Mutations at the interface of an antibody Fv and a bacterial cupin

The starting design is an antibody Fv that sits against the strands of a bacterial cupin, with loops from both its heavy chain (HC) and light chain (LC) on the surface.

Cupin target: MEIEVRKPTPEELEKLNIKSWPIWEKEESSFDWYYDEQETCYFLEGEVEVELPDGRRIKVEKGDLAVFPQGLKCKWNIKKAVRKHYNFG

Starting Fv: VH: QVQLQESGPGLVKPSETLSLTCAVSGYSINSNFYWGWIRQPPGKGLEWIGSILRSRYTSYNPSLKSRVTISVDTSKNQFSLKLSSVTAADTAVYYCAGRKSNSFAFDNWGQGTLVTVSS VL: QSVLTQPPSVSAAPGQKVTISCSGSSSDLSNPEYSWYQQLPGTAPKKLIYDNNKRASGIPDRFSGSKSGTSATLGITGLQTGDEADYYCGTPVSHRRFVFGGGTKLEIK

Predicted complex (target, then binder):
């Protein structure tokens, strides 16, 4: 399972209708997480290090679009307070 | 500051649909809250039934999923529970509750309403 | 399905200290941030502890929470007769799903 992380264009954000997606915020913290469905996130602020089960660490930060696949188990290590749009499916 | 109040029939016949409504005040139903239903059979523990986020994203307890619908009426600032094909095992106090989308806890609870399933 | 296990009951005298445990028993349970709820007789539950160890507004500091691995603990010191209630742990098992422990009845004797 792979986390997709990329910098989307403004045109792509408009097509996805990102501004209609709910907002999630969380301060610096660490917690395990499980994705029972795919989640797509657009990070407005913050920085997180996501630890995968195989030990890889993926950085996600302000300006990133990240896709977390269904079935993913990971650990979030929030380094800077996060504010993100998110959507399921 | 968020206030929640359950309403609906206190008595439902077996095999029928239990239908409850939760009125939300102090916040818009389309704010970044998971609006949830939790029940408690008499003398038993709390059971999460399901939640809805922004009139769109539903999630249900797998043990109840085939019988549960949670929906929103934005014009009334309310969300609702429908539980189909009820039996006596569905007799419980039903609570509505709100959880901010950035919270791992239910912050606000209604007072609860007893629903009895009886012939 | 994931299950959060709590002891069915605990008891202690006024002024004493108790702890209430809550542990996950499923490999699918994330390493969650736990919350604790107090349910006084005849009332709705209210949030007591969130994010493992943070007290809800208005909760005195004799209530505390902690987490070690997949286990969480609610601590109550200086027990008062008004603390007699049911206590539930809870946690999300995913972004949108939630689970409660079975509950612990605290008796003050």
């Amino acid at each position: 399972m792979e986390i997709e992380v990329r910098k989307p264009t403004p045109e792509e954000l408009e097509k996805l209708n990102i501004k209609s997606w709910p907002i999630w915020e969380k301060e610096e913290s660490s917690f395990d997480w499980y994705y029972d469905e795919q989640e797509t996130c657009y990070f407005l602020e913050g920085e997180v290090e996501v630890e995968l089960p195989d030990g890889r660490r993926i950085k996600v930060e302000k300006g990133d679009l990240a896709v977390f696949p269904q079935g993913l188990k990971c650990k979030w290590n929030i380094k800077k307070a996060v504010r993100k749009h998110y959507n399921f499916g | 500051q968020v206030q929640l109040q359950e309403s609906g029939p206190g008595l439902v016949k077996p095999s029928e649909t239990l239908s409850l409504t939760c009125a939300v005040s102090g916040y818009s139903i389309n704010s970044n809250f998971y609006w949830g239903w939790i029940r408690q059979p008499p003398g038993k523990g709390l059971e999460w039934i399901g939640s809805i986020l922004r009139s769109r994203y539903t999630s249900y307890n797998p043990s109840l999923k085939s019988r549960v619908t949670i929906s929103v009426d934005t014009s009334k600032n309310q969300f609702s529970l429908k539980l189909s094909s009820v039996t006596a095992a569905d007799t419980a106090v039903y609570y509505c509750a709100g959880r901010k989308s950035n919270s791992f806890a239910f912050d606000n609870w209604g007072q609860g309403t007893l629903v009895t399933v009886s012939s | 399905q994931s299950v959060l296990t709590q002891p069915p009951s605990v008891s202690a005298a006024p002024g004493q200290k108790v702890t209430i445990s809550c542990s996950g028993s499923s490999s699918d349970l994330s390493n969650p941030e736990y919350s604790w709820y107090q349910q006084l007789p005849g009332t709705a539950p209210k949030k007591l502890i969130y994010d493992n160890n943070k007290r809800a507004s208005g909760i005195p500091d004799r209530f505390s929470g902690s987490k070690s691995g997949t286990s969480a603990t609610l601590g109550i010191t200086g027990l008062q007769t008004g603390d007699e209630a049911d206590y539930y742990c809870g946690t999300p098992v995913s972004h949108r799903r939630f689970v409660f422990g079975g509950g612990t009845k605290l008796e003050i004797k």

Numbering is sequential along each chain rather than by an antibody scheme. Antibody residues carry HC or LC, and all others are the target's. CDR-H1 and CDR-H2 cover Pro22, Ile23, Tyr86 and Asn87, while CDR-H3 follows the strand from Ile23 to Glu25 and reaches Phe31 and Trp33. CDR-L3 lies against Trp24, Trp33, Tyr86 and Phe88 and pairs two arginines with Asp36 and Glu37. Acidic residues in the other LC loops meet Lys26 and Lys73.

All structures and binding changes here are computed, not measured, and reflect how a structure prediction model rates each variant's interface. Each design is built on and compared with the best so far, called the template.

1. LC R96Y, in CDR-L3, is predicted to diminish binding. The arginine forms a salt bridge with Glu37 and rests against Phe88, whereas the tyrosine cannot be placed reliably. Losing the charge pair is a likely cost.

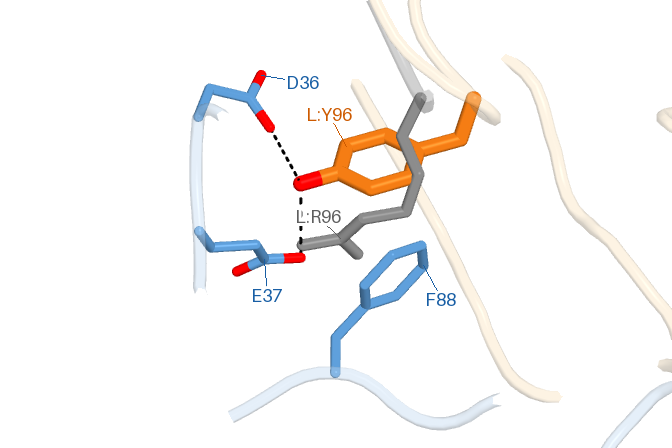
LC R96Y near target Asp36, Glu37 and Phe88, with the old side chain in gray, the new one in orange and target residues in blue. The close-ups each come from a single predicted structure, whose polar contacts are dashed; a bond that most other predictions lack is treated as absent in the text.

2. HC N32D, in CDR-H1, is predicted to boost binding and enters the template. The asparagine lies against Ile23 and hydrogen-bonds to its backbone, while the aspartate only grazes it. Elsewhere HC Asn102 gains contact with Trp24, HC Leu53 leaves Pro22, and LC Asp28 loses its salt bridge to Lys73. These changes do not readily explain the gain.

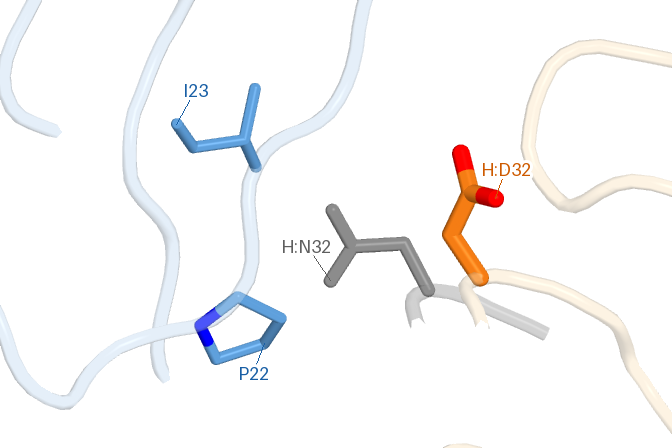
HC N32D beside target Pro22 and Ile23.

3. With HC N102D, in CDR-H3, predicted affinity is lower. Both side chains touch Trp24 and Glu25, but the asparagine also hydrogen-bonds to the Glu25 backbone and, through its own backbone, to Lys26. Both bonds disappear, and several LC contacts rearrange. Aspartate lacks the amide donor and brings a negative charge near Glu25, which probably makes it a poorer partner for this strand.

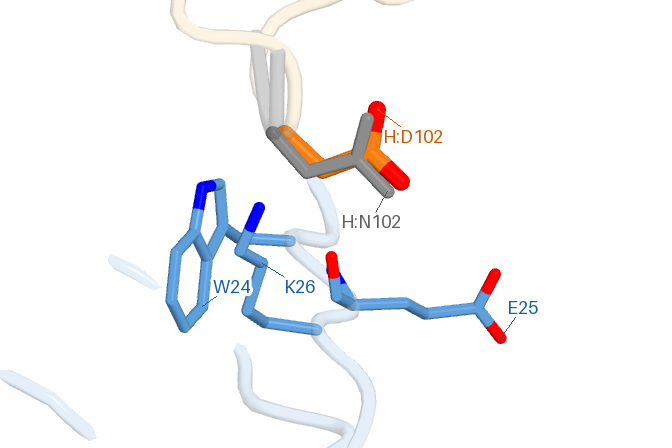
HC N102D with target Trp24, Glu25 and Lys26.

4. HC S101D, also in CDR-H3, is predicted to be strongly beneficial and is carried forward. The backbone hydrogen bond to Trp24 persists, and the aspartate now also sits against that residue. HC Arg54 gains a hydrogen bond to the Ile23 backbone, while HC Asn102 loses its packing with Glu25. The aspartate forms no salt bridge with the target, so it may work partly by organizing neighboring antibody residues.

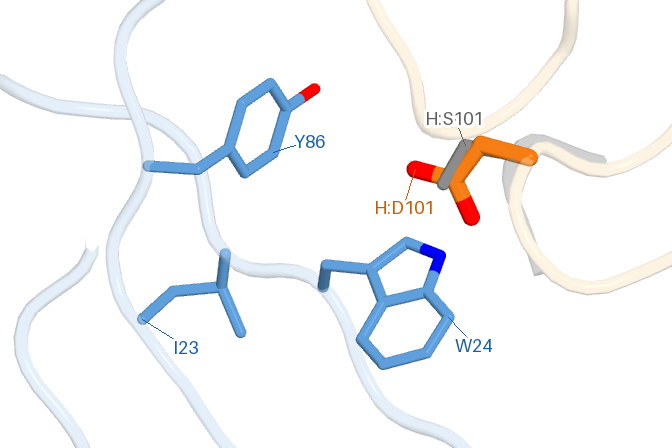
HC S101D among target Ile23, Trp24 and Tyr86.

5. Combining LC D28T in CDR-L1 with LC R96Y is predicted to be deleterious. The threonine gives up a marginal contact with Lys73, and the tyrosine lies against Phe88 without replacing the salt bridge to Glu37. This agrees with design 1, although the threonine's share cannot be separated.

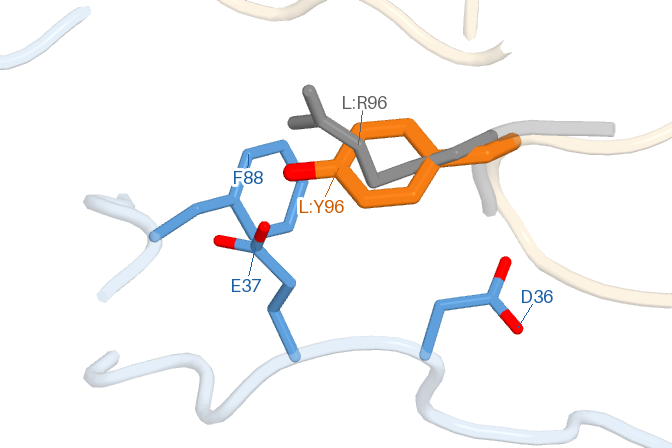
LC R96Y with target Asp36, Glu37 and Phe88.

6. LC S94W, in CDR-L3, is predicted to diminish binding sharply. The serine fits against Tyr34 and Asp36 and hydrogen-bonds to the latter. Tryptophan instead spreads over Asp32, Trp33, Tyr34 and Lys73, and the Fv shifts. Despite some new contacts, CDR-H2 loses its hydrogen bonds to Ile23 and Asn87. The large ring seems to fit only at the expense of the wider interface.

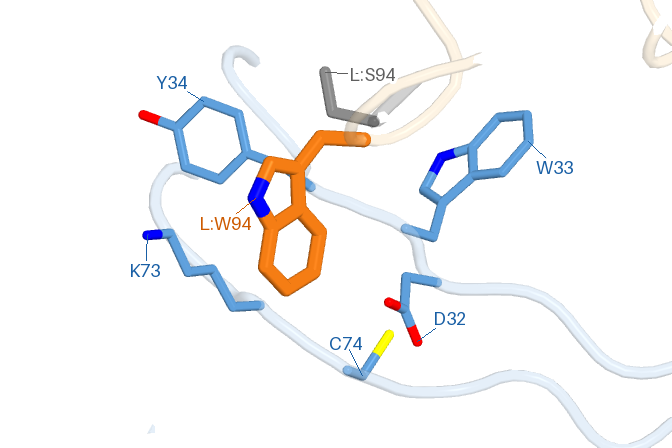
LC S94W near target Asp32, Trp33, Tyr34 and Lys73, with the old binder superposed on the new pose.

7. Predicted affinity is much lower with HC D101G. Glycine keeps the backbone hydrogen bond to Trp24 but has no side chain to set against it. The bonds from HC Arg54 to Ile23 and from HC Asn102 to Lys26 also go, and new contacts with Pro22, Ile23 and Glu25 do not compensate. A more flexible loop may hold its neighbors less well.

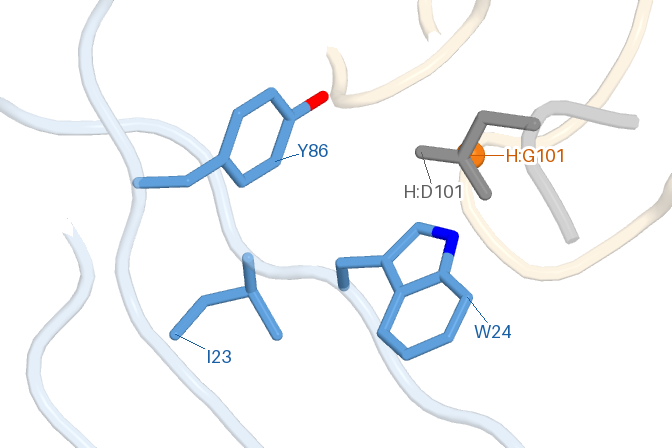
HC D101G beside target Ile23, Trp24 and Tyr86.

8. HC R54L, in CDR-H2, is predicted to be deleterious. Leucine preserves the contact with Pro22, but its hydrocarbon side chain cannot reproduce the arginine's hydrogen bond to the Ile23 backbone. That bond is the simplest explanation for the difference.

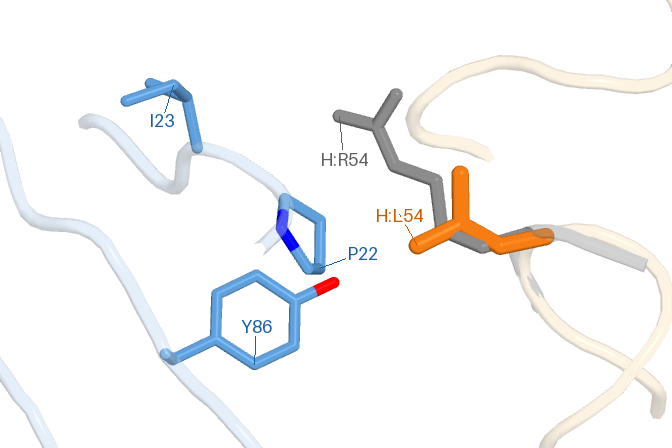
HC R54L with target Pro22, Ile23 and Tyr86.

9. LC S30Y, in CDR-L1, is predicted to be roughly neutral, and the template keeps serine. The tyrosine trades contact with Trp33 for Asp32, Lys73 and Cys74, while LC His95 loses its hydrogen bond to Glu39. There appears to be room for a ring here, but no net benefit from it.

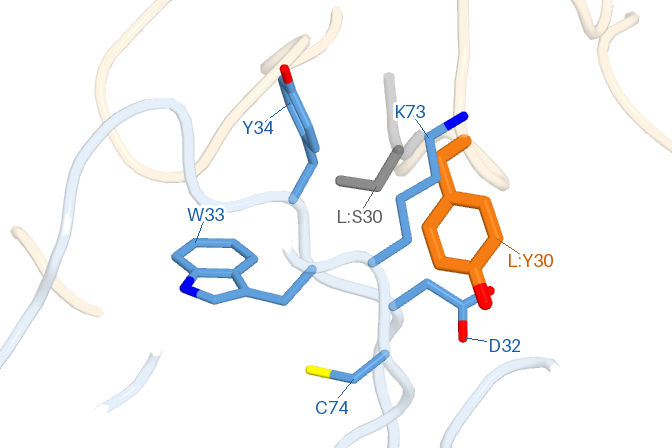
LC S30Y near target Asp32, Trp33, Lys73 and Cys74.

10. HC D101N is predicted to diminish binding greatly. Asparagine keeps both interactions with Trp24 and even adds hydrogen bonds to Tyr86 and the Ile23 backbone. However, HC Arg54 loses its own bond to Ile23, and HC Asn102 no longer rests on Lys26. Since serine, glycine and the similarly shaped asparagine all fall well short of aspartate, the negative charge probably matters, perhaps by positioning HC Arg54.

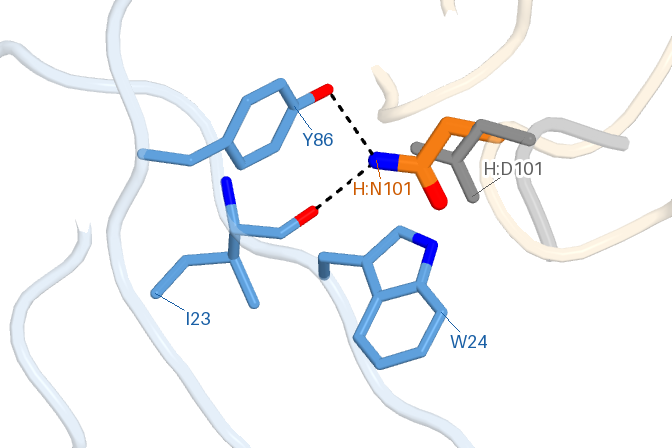
HC D101N among target Ile23, Trp24 and Tyr86.

11. With HC Y57P, in CDR-H2, predicted affinity is far lower. The tyrosine hydrogen-bonds to Asn87 and leans on Phe88, whereas proline makes no lasting contact. HC Leu53 also leaves Tyr86, and HC Arg54 loses its bond to Ile23, suggesting that proline disturbs the loop as well as removing a useful ring.

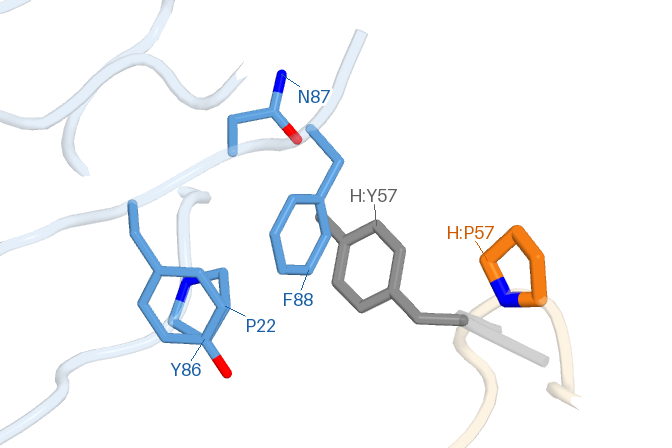
HC Y57P with target Pro22, Tyr86, Asn87 and Phe88.

12. LC S94P is predicted to be strongly deleterious. Proline still touches Tyr34 but loses the serine's contact and hydrogen bond with Asp36. As with tryptophan, the Fv shifts and CDR-H2 loses its bonds to Ile23 and Asn87. Here a constrained backbone may compound the loss of the hydroxyl.

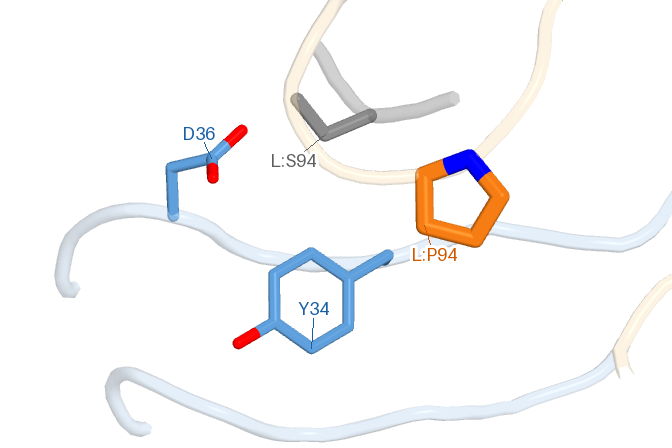
LC S94P beside target Tyr34 and Asp36.

13. Together, HC R54Y and LC V93I give lower predicted affinity. The tyrosine stays against Pro22 without bonding to the Ile23 backbone, and in CDR-L3 isoleucine brushes Tyr34 just as valine does. The resemblance to design 8 points toward the HC mutation, though neither is tested alone.

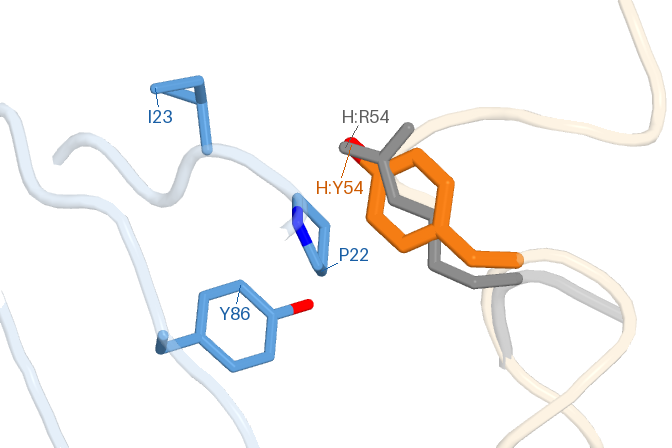
HC R54Y near target Pro22, Ile23 and Tyr86.

14. The CDR-L3 pair LC P92K and LC R96K is predicted to diminish binding markedly. LC Lys92 reaches Trp33, where the template's proline has no steady contact, and LC Lys96 keeps the salt bridge to Glu37 but not the arginine's packing. LC His95 loses its hydrogen bonds to Trp33 and Glu39, and HC Phe104 leaves Lys26. The proline may support the loop's shape, but either mutation could be responsible.

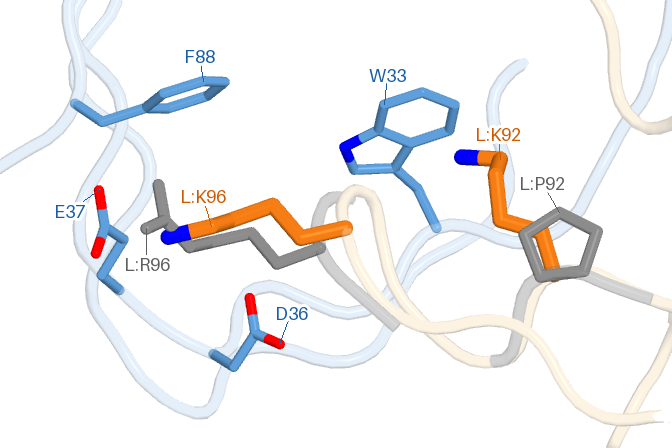
LC P92K and LC R96K with target Trp33, Asp36, Glu37 and Phe88.

15. For HC R54I with HC F104M, predicted affinity is much lower. Isoleucine retains Pro22 and loses the bond to Ile23, like the other replacements of this arginine. In CDR-H3, methionine keeps the phenylalanine's contacts with Phe31 and Trp33 but not Lys26. A flat ring may suit this aromatic patch better, although the pair does not isolate that effect.

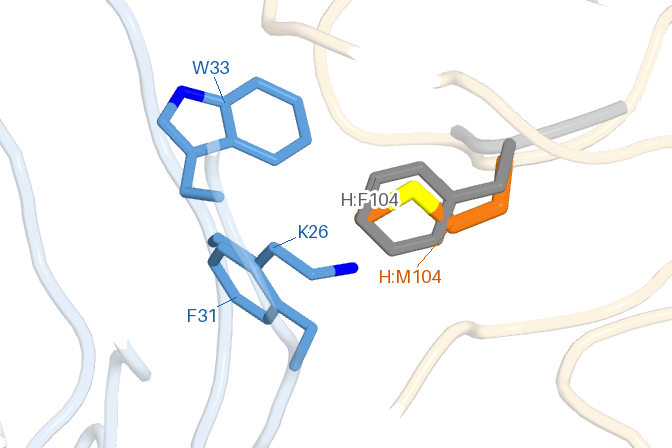
HC F104M among target Lys26, Phe31 and Trp33.

16. LC S94V is predicted to be deleterious. Valine touches Tyr34 but cannot make the serine's hydrogen bond to Asp36, and a new salt bridge from LC Arg96 to Asp36 does not make up for it. All three replacements of the serine lose this bond. Valine may cost less than tryptophan or proline because the Fv stays in place.

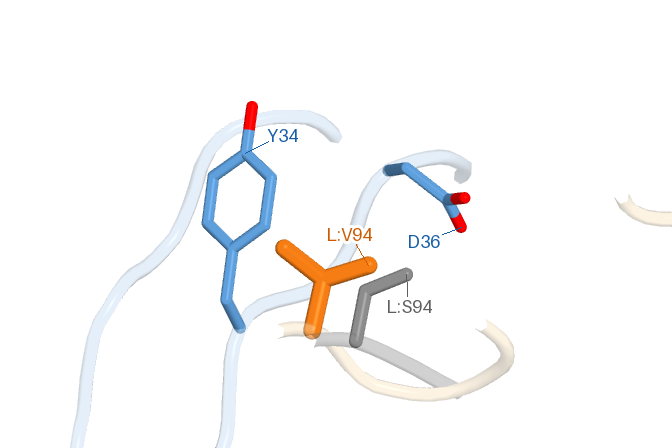
LC S94V beside target Tyr34 and Asp36.

17. HC I29V with LC H95E is predicted to boost binding, and both are kept. The CDR-H1 residue has no steady target contact before or after. In CDR-L3, glutamate keeps the histidine's packing against Trp33 and Phe88 and exchanges hydrogen bonds to Trp33 and Glu39 for a main-chain bond with the Tyr34 backbone. That pairing may help, but the glutamate also lies near the like-charged Glu39, and LC Ser94 loses its packing with Asp36. The contacts leave the gain partly unexplained, and neither mutation can be credited alone.

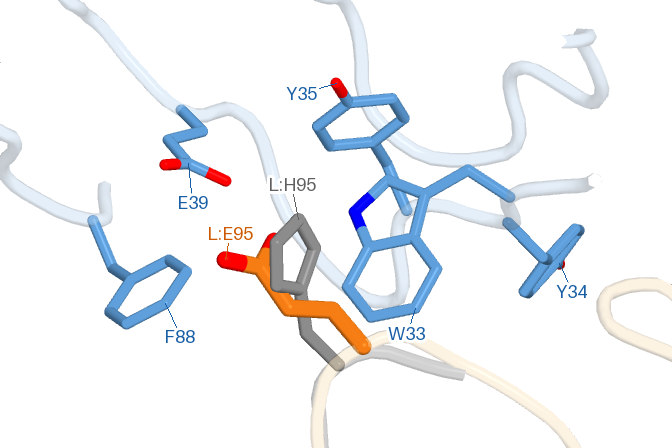
LC H95E with target Trp33, Tyr34, Glu39 and Phe88.

Design 17 is the best overall, carrying HC I29V, HC N32D, HC S101D and LC H95E. Its predicted affinity is far higher than that of the starting design, and its interface is modelled with confidence.

Final Fv: VH: QVQLQESGPGLVKPSETLSLTCAVSGYSVNSDFYWGWIRQPPGKGLEWIGSILRSRYTSYNPSLKSRVTISVDTSKNQFSLKLSSVTAADTAVYYCAGRKDNSFAFDNWGQGTLVTVSS VL: QSVLTQPPSVSAAPGQKVTISCSGSSSDLSNPEYSWYQQLPGTAPKKLIYDNNKRASGIPDRFSGSKSGTSATLGITGLQTGDEADYYCGTPVSERRFVFGGGTKLEIK

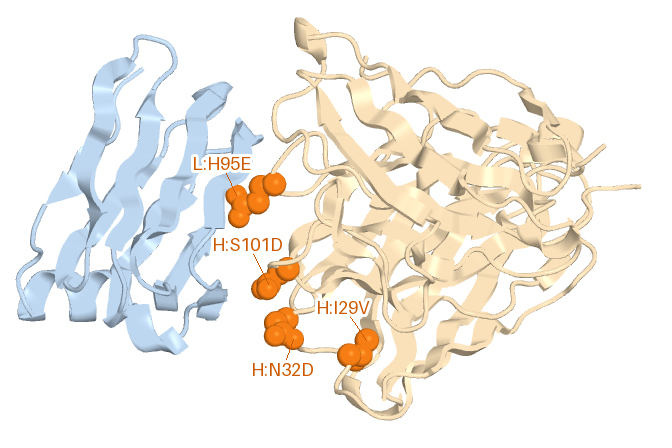
The final complex, with the target in pale blue, the Fv in pale orange and side chains that differ from the start as orange spheres.

Against this cupin, the predictions favor a binder that hydrogen-bonds along the strand from Ile23 to Lys26 and covers the nearby aromatic residues. In the HC, that means aspartate at 101 against Trp24, with asparagine at 102 and arginine at 54 to bond to the target backbone. HC Tyr57 supplies a ring and a hydrogen bond at Phe88 and Asn87, and HC Phe104 covers Phe31 and Trp33, though its importance is tested only in a pair. Aspartate is also preferred to asparagine at HC 32, for unclear reasons.

In the LC, the predictions favor a small hydroxyl side chain at 94 for Asp36 and arginine at 96 for Glu37, alongside the unvaried salt bridge from LC Arg97 to Asp36. LC Glu95 is favored in combination with HC Val29, and LC 30 tolerates a ring. The changes to avoid are those that remove the charge at HC 101 or LC 96, give up the backbone bonds made by HC 54 and HC 102, put proline at HC 57 or LC 94, or add bulk at LC 94. Extra local contacts are not expected to help when they displace these interactions.